# Reading a Helical Surface on an Archaeal Cas2

The surface in play here is mostly one face of a single target helix. It starts polar and acidic, passes a greasy spot and small residues, and ends in a run of basic side chains. Two lysines from an earlier helix sit alongside. The target is the CRISPR-associated endonuclease Cas2 from Candidatus Aenigmatarchaeota archaeon, and the sequence may be one domain of it. Cas2 proteins are best known for working with Cas1 to store fragments of invading DNA.

All the structures and binding outcomes below are computed by a prediction model; none was measured in a laboratory.

Target sequence: MYLIIFQLGSDSSAMKLKINRKLNKIGARMIQKSVWTHESAQKLIEIASFIRARGGKAMVLEANVVYE

Starting binder: QNFVADIWRLFGAMMLALLKKVKKGLSKKNKAKIEKVVDKGEEEVKKKIRKILKDHEKMSKKERRKAAKKIAKIFRKFAKELEKLAKKLR

Predicted complex (target, then binder):
Amino acid sequence: MYLIIFQLGSDSSAMKLKINRKLNKIGARMIQKSVWTHESAQKLIEIASFIRARGGKAMVLEANVVYE
Amino acid sequence: QNFVADIWRLFGAMMLALLKKVKKGLSKKNKAKIEKVVDKGEEEVKKKIRKILKDHEKMSKKERRKAAKKIAKIFRKFAKELEKLAKKLR
Repeated sequence: MYLIIFQLGSDSSAMKLKINRKLNKIGARMIQKSVWTHESAQKLIEIASFIRARGGKAMVLEANVVYE
Repeated sequence: QNFVADIWRLFGAMMLALLKKVKKGLSKKNKAKIEKVVDKGEEEVKKKIRKILKDHEKMSKKERRKAAKKIAKIFRKFAKELEKLAKKLR
């Protein structure tokens, strides 16, 4: 299971909507604000690339749940 | 080291530089026009990149270098087309 964690610059409302649509389109699930989970690292990496191309910060992590 | 992740990292960096360059000096209306063209064109470029990377796990080091060069060529063509549009809009 993978996570994307991202941060956008100031004045990013349109960008945030676009990112949310992309994440929803691939079937990602929001865990909390700017933190989403998905089974495909590849799909998350492409979104991270999109975010970085527009001046944002993003990372994709492999996560193993150890407590729930 | 993940070859696919490195390609997408490089693509993101190249797109960042390109978008900054082409949007410089444009009105708010023309920046929006550029972004609409980018939304469609970037997705078409990504489709080509995905196709090139489909069998990445089976690629030798030489094949990976060739794939990276092919991706760079695709990006340069897209960048030239976008720069043309930006020049026209200025």

## The two binder helices and what they face

The binder is a 90-residue helical minibinder. Its helix 1 runs along target residues I45, E46, S49, A53 and R54, with R9 uncomfortably near R52, another positive charge. Its helix 2 brings charged side chains to K18, E46 and R54. Each design is compared with the parent, the best design so far, and replaces it only if predicted to bind better.

## Around S49, E46 and A53

Does G12L, made together with D39L, cost us anything in binding to the target? G12, on helix 1, offers a backbone hydrogen bond to S49. D39, on helix 2, forms a salt bridge with K18.

Result: Yes, a large loss of binding is predicted. The model settles on no dependable placement for either leucine, so their contacts can't be read. Leucine adds bulk at 12 and removes a negative charge at 39; either could plausibly hurt, and the pair doesn't tell us which. The parent stays.

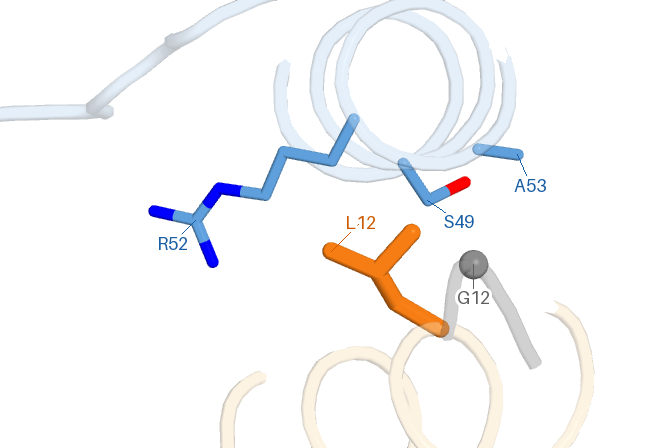
Close-up of G12L near target residues S49, R52 and A53, with the old side chain gray, the new one orange and the target blue. Only one of the repeated predictions is pictured each time, with dashes for its possible hydrogen bonds; the text follows the consensus of the predictions, so the two can differ.

Does R50K impair binding of this binder to the target? R50 is on helix 2, where it lies against E46 and forms a salt bridge with it.

Result: Yes, binding is predicted to be impaired. K50 keeps both contacts with E46, and M15 now reaches A53, while E35 loses its salt bridge with K18 and K46 its hydrogen bond to the backbone of E46. The contacts at 50 don't explain the drop. Perhaps lysine's smaller charged group, with less to offer in hydrogen bonds, is a poorer match for E46. The parent stays.

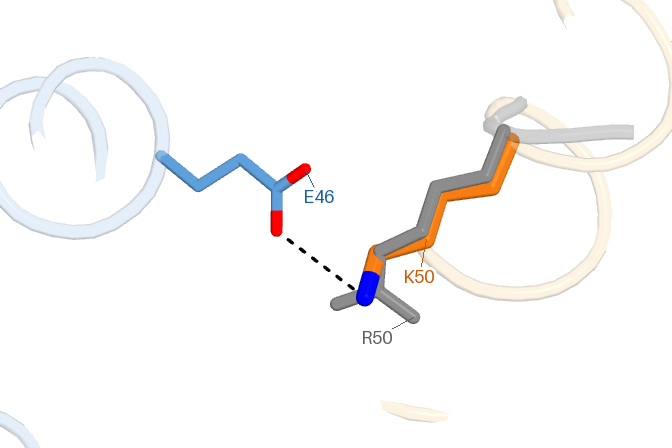
Close-up of R50K beside target residue E46.

What consequence does L16M, paired with E42R, have for the binding of the binder to the target? L16, on helix 1, rests against A53. E42, on helix 2, forms a salt bridge with R54.

Result: Binding becomes much weaker, according to the model, which gives no reliable position for either new side chain. Arginine at 42 would put a positive charge where a negative one had faced R54, a likely source of repulsion, though the methionine may share the blame. The parent stays.

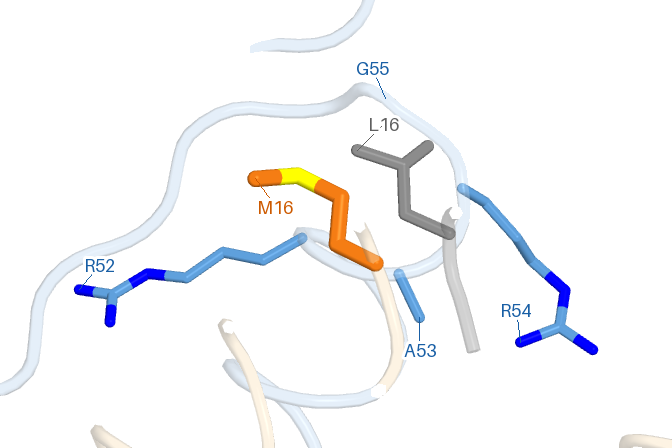
Close-up of L16M near target residues R52, A53, R54 and G55.

We are deciding which designs to keep, so should the W8E variant be expected to bind the target worse than the parent? W8 is near the start of helix 1. Its ring lies against I45 and E46, and its backbone hydrogen-bonds to S49.

Result: Yes, much worse than the parent, by prediction. E8 still touches I45 and E46, keeps the backbone bond and adds a side-chain hydrogen bond to S49; V4 also meets Q42. But the new negative charge sits close to that of E46, and the greasy aromatic surface is gone. That probably outweighs the extra hydrogen bond. The parent stays.

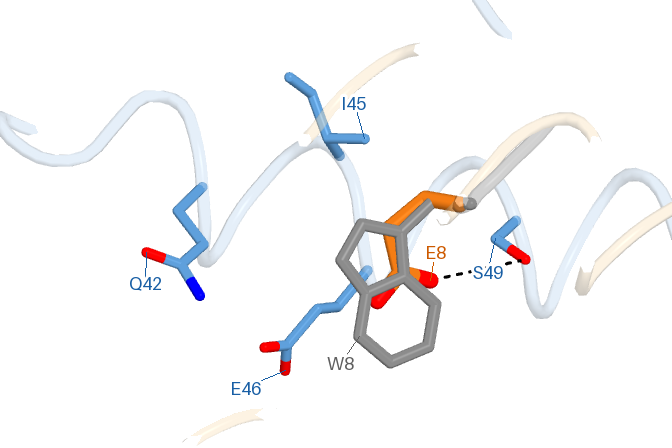
Close-up of W8E near target residues Q42, I45, E46 and S49.

Say whether L16N with K46G raises binding. L16 rests against A53, and the side chain of K46, on helix 2, hydrogen-bonds to the backbone of E46.

Result: It doesn't; predicted binding is about flat. N16 stays against A53 and gains a hydrogen bond to its backbone, while G46 has almost no contact with E46. Elsewhere V4 meets Q42, E42 meets F50, and E43 forms a salt bridge with K25. Perhaps the polar contact at 16 makes up for the one lost at 46, but the two edits can't be separated. With no gain, the parent stays.

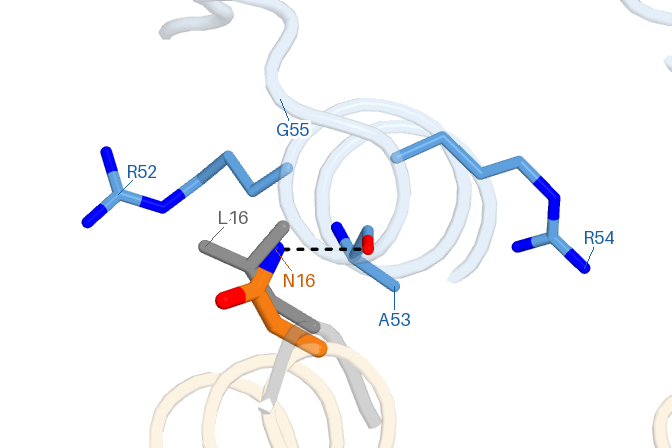
Close-up of L16N near target residues R52, A53, R54 and G55.

## The acidic partner of R54 and the ends of helix 1

Does E42D cost us anything in binding to the target? This edit keeps the negative charge on helix 2 that forms a salt bridge with R54, but on a side chain one carbon shorter.

Result: Yes, some binding is predicted to be lost. D42 still pairs with R54, D39 now does too, and M15 reaches A53, while E35 lets go of K18. On contacts alone this doesn't look like a weaker interface. The shorter side chain may simply hold R54 less comfortably. The parent stays.

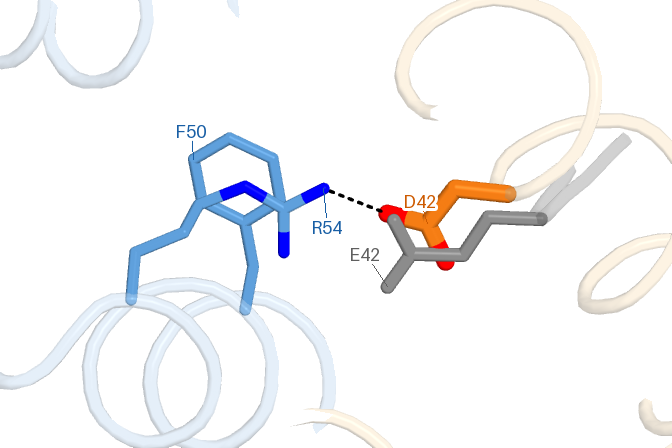
Close-up of E42D near target residues F50 and R54.

Does L19Y, combined with E42T, impair binding of this binder to the target? L19, further along helix 1, lies against R54, the same residue that E42 holds by a salt bridge.

Result: Yes, binding is predicted to be badly impaired, with no trustworthy placement for Y19 or T42. Threonine has no charge to offer R54, which is one likely reason; the larger, more polar tyrosine may be another. The parent stays.

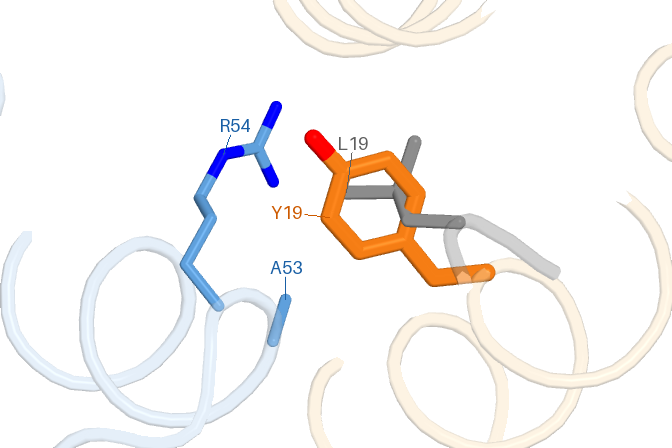
Close-up of L19Y near target residues A53 and R54.

What consequence does W8R, joined by L19W, have for the binding of the binder to the target? W8 covers I45 and E46 and bonds to S49 through its backbone. L19 lies against R54.

Result: Binding is predicted to become much weaker, and neither new side chain has a position worth interpreting. Arginine could in principle attract E46, but it gives up the aromatic surface that faced I45, which may matter more. The effect of tryptophan at 19 can't be told apart. The parent stays.

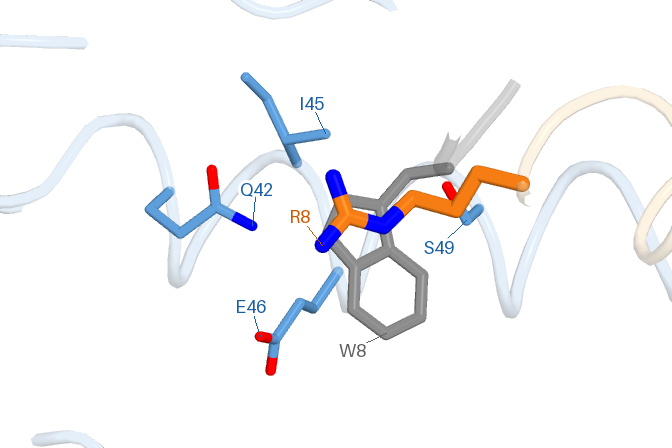
Close-up of W8R near target residues Q42, I45, E46 and S49.

We are still choosing what to keep, so should G12K with R50H be expected to bind worse than the parent? G12 contributes its backbone hydrogen bond to S49. R50 touches E46 and forms a salt bridge with it.

Result: Yes, far worse than the parent in the model's estimate, and the placement of both residues is too uncertain to read. A long lysine may crowd the place where glycine has no side chain at all, and histidine is a less dependable positive charge than arginine. Which matters more is unknown. The parent stays.

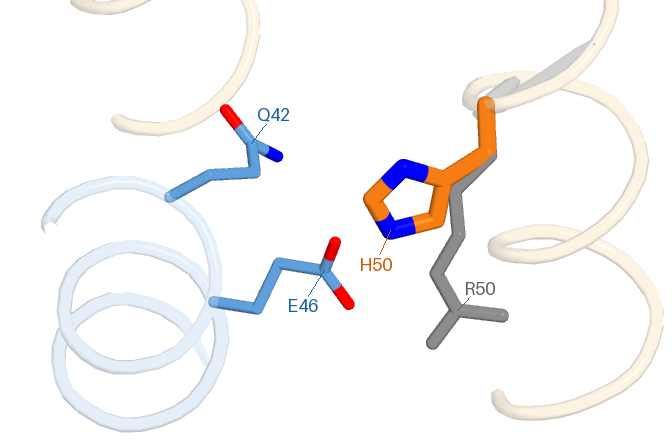
Close-up of R50H, laid onto the earlier design's pose, beside target residues Q42 and E46.

## From E46 along the helix to A53

Say whether R50Y raises binding. R50 sits against E46 and pairs with its charge; tyrosine would bring an aromatic ring instead.

Result: It doesn't; it lowers predicted binding by a large margin. Y50 spreads over Q42, K43 and E46, V4 touches Q42, and E43 pairs with K22 but comes near the like charge of E46. Meanwhile W8 and G12 both lose their backbone hydrogen bonds to S49, and E35 loses K18. Tyrosine has no positive charge for E46, which is the likeliest root of the trouble. The parent stays.

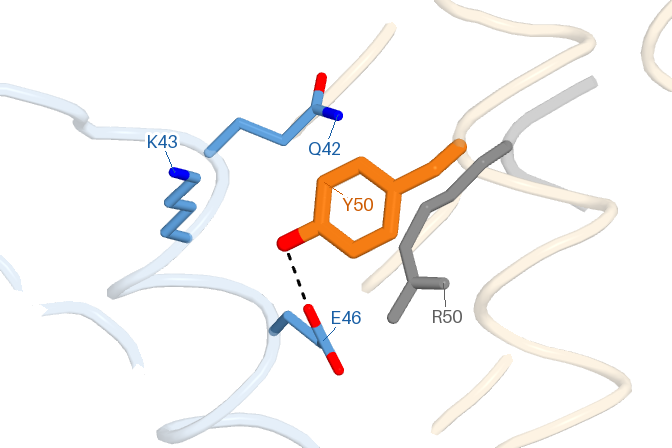
Close-up of R50Y near target residues Q42, K43 and E46.

Does L16H, together with K46V, cost us anything in binding to the target? L16 lies against A53, and the side chain of K46 hydrogen-bonds to the backbone of E46.

Result: No, it is predicted to gain binding. H16 still lies against A53, while V46 only grazes E46. E35 loses its salt bridge with K18, and R50 keeps its salt bridge with E46 but no longer rests against it. The contact list therefore gets shorter and doesn't explain the gain, nor can either edit be credited alone. Both H16 and V46 carry forward in the new parent.

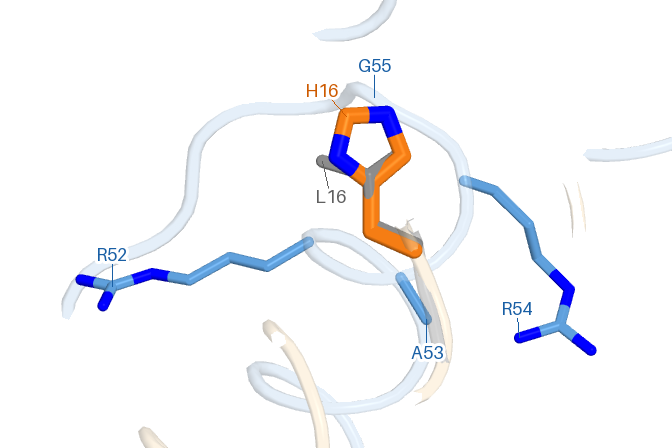
Close-up of L16H near target residues R52, A53, R54 and G55.

Does W8S, made with E42Y, impair binding of this binder to the target? In the new parent W8 covers I45, E46 and S49 and keeps its backbone bond to S49. E42 still pairs with R54.

Result: Yes, a severe loss is predicted, and the model can't place S8 or Y42 with any assurance. Serine is too small to replace the tryptophan's greasy surface, and tyrosine lacks the charge that R54 was paired with. Both are plausible causes, not separable here. The parent stays.

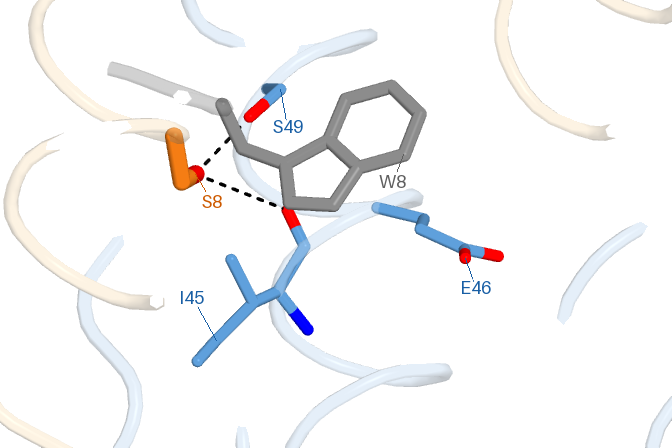
Close-up of W8S near target residues I45, E46 and S49.

What consequence does F11H, alongside L19T, have for the binding of the binder to the target? F11, on helix 1, makes only slight contact with S49. L19 lies against R54.

Result: Binding becomes much weaker, the model predicts. H11 grazes S49 as before, T19 has no lasting contact with the target, and D39 gains a salt bridge with R54. Threonine is smaller and more polar than leucine, which may explain the lost contact, though histidine at 11 isn't cleared. The parent stays.

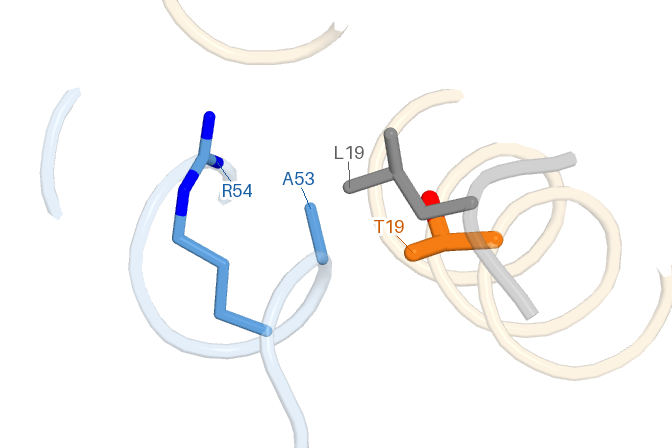
Close-up of L19T near target residues A53 and R54.

## The aromatic site and the basic end

We want to know what to keep, so should the W8F variant be expected to bind the target worse than the parent? W8 lies against I45, E46 and S49, with its backbone bonded to S49. Phenylalanine is also aromatic, but smaller.

Result: No, it should bind better, by prediction. F8 keeps every one of those contacts, E43 gains a salt bridge with K25, and V46 now rests against E46. Phenylalanine probably supplies the greasy aromatic surface this spot needs in a more compact form. This is a single edit, so the predicted gain belongs to it, and F8 joins the parent.

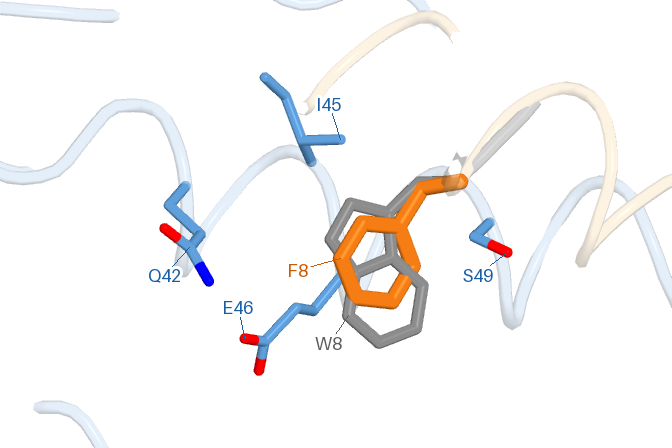
Close-up of W8F near target residues Q42, I45, E46 and S49.

Say whether F8Q with H16I raises binding. F8 covers I45, E46 and S49. H16 lies against A53 and hydrogen-bonds to its backbone.

Result: It doesn't; it lowers predicted binding sharply. Q8 keeps its backbone bond and touches I45 and E46, but no longer rests against S49. I16 stays against A53 without the hydrogen bond. G12 loses its bond to S49, R50 touches K43, and K47 comes near the like charge of K25. Swapping a greasy ring for a polar chain at 8 and a polar ring for a greasy chain at 16 probably mismatches both spots, in unknown proportions. The parent stays.

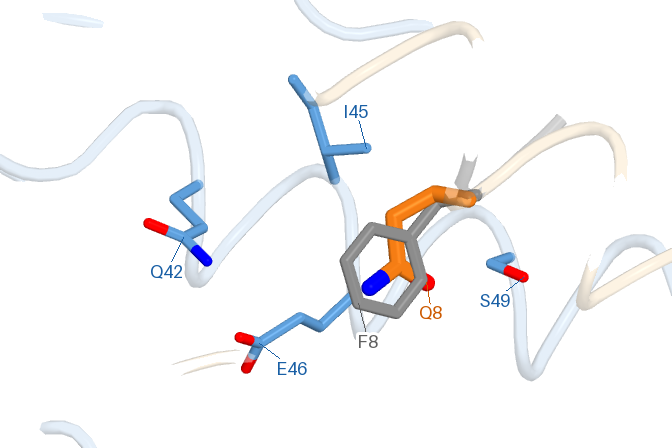
Close-up of F8Q near target residues Q42, I45, E46 and S49.

Does L19K, coupled with R50Q, cost us anything in binding to the target? L19 lies against R54, and R50 forms a salt bridge with E46.

Result: Yes, much of the predicted binding is lost, and neither new side chain is placed convincingly. Lysine would bring a positive charge towards R54, and glutamine has none to pair with E46. Each is a reasonable suspect. The parent stays.

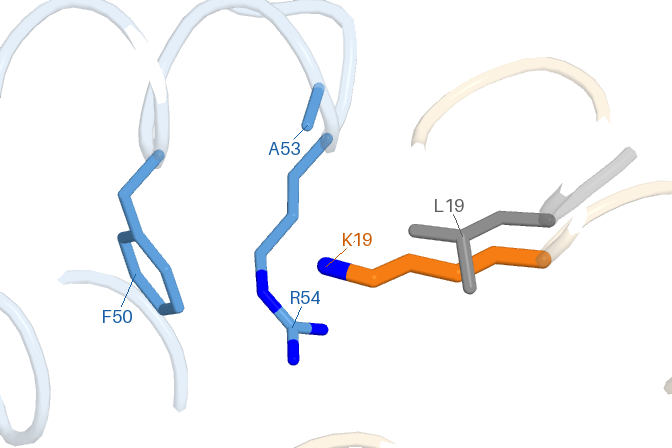
Close-up of L19K near target residues F50, A53 and R54.

Does V38L, combined with R50N, impair binding of this binder to the target? V38, on helix 2, hardly meets R54. R50 pairs with E46.

Result: Yes, the model expects weaker binding. L38 makes as little contact as valine did, while N50 hydrogen-bonds to Q42 and E46. Those bonds may not make up for the lost salt bridge, since asparagine is uncharged, but V38L can't be ruled out as a contributor. The parent stays.

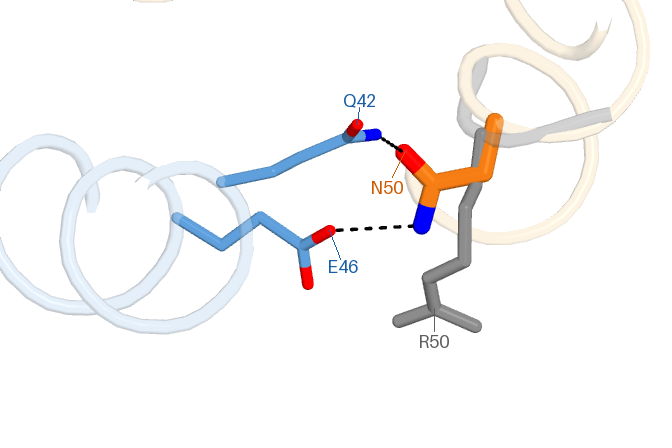
Close-up of R50N near target residues Q42 and E46.

What consequence does F11L, paired with L19I, have for the binding of the binder to the target? F11 sits at the edge of S49 with little contact, and L19 lies against R54.

Result: Binding is predicted to become stronger. L11 still only skirts S49, I19 now touches A53 as well as R54, and E43 loses its salt bridge with K25. The wider greasy contact at 19 is a plausible reason, but the two edits came together. Both L11 and I19 enter the parent.

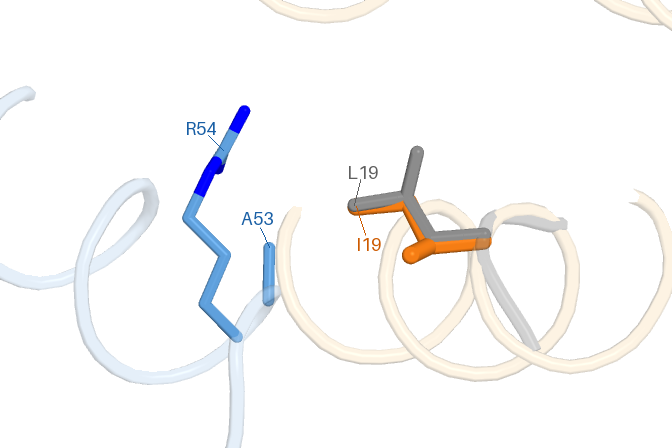
Close-up of L19I near target residues A53 and R54.

## The complete interface

That parent is the best design overall. It carries F8, L11, H16, I19 and V46, and is predicted to bind far better than the starting design.

Best design: QNFVADIFRLLGAMMHALIKKVKKGLSKKNKAKIEKVVDKGEEEVVKKIRKILKDHEKMSKKERRKAAKKIAKIFRKFAKELEKLAKKLR

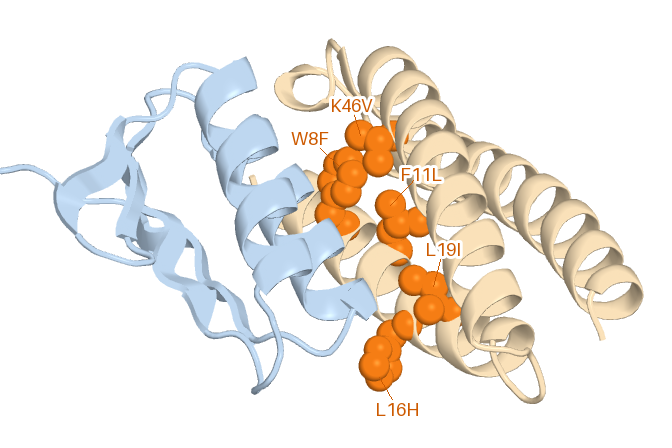
The whole final complex, with the target pale blue, the binder pale orange and the side chains that differ from the start shown as orange spheres.

## What this target wants from a binder

The predictions favor a greasy aromatic side chain at position 8, over I45, E46 and S49. Phenylalanine does better than tryptophan, and glutamate alone does great harm. Arginine, serine and glutamine also fare badly there, though always with a partner edit.

Position 50 favors arginine, paired with E46. Lysine and tyrosine each weaken predicted binding alone, tyrosine far more; histidine, glutamine and asparagine appear only in weaker pairs. Position 42 favors glutamate facing R54. Even aspartate costs something, and the uncharged or positive replacements all sit in much weaker pairs.

The rest is less certain, because the edits came in pairs. Glycine at 12 looks worth keeping beside S49, and an acid at 39 near K18 and R54. Position 16, against A53, seems to suit histidine and tolerate asparagine, while methionine and isoleucine appear in poor pairs. Position 19 seems to want a mid-sized greasy side chain such as isoleucine or leucine, not a large aromatic, a threonine or a lysine. Position 46 doesn't appear to need its lysine, and valine serves in the best design. Leucine is acceptable at 11, where contact is slight.

In short, the predictions favor a compact aromatic at the greasy spot, opposite charges at E46 and R54, and little bulk beside S49. They warn against like charges facing each other, and against counting contacts as if each were worth the same.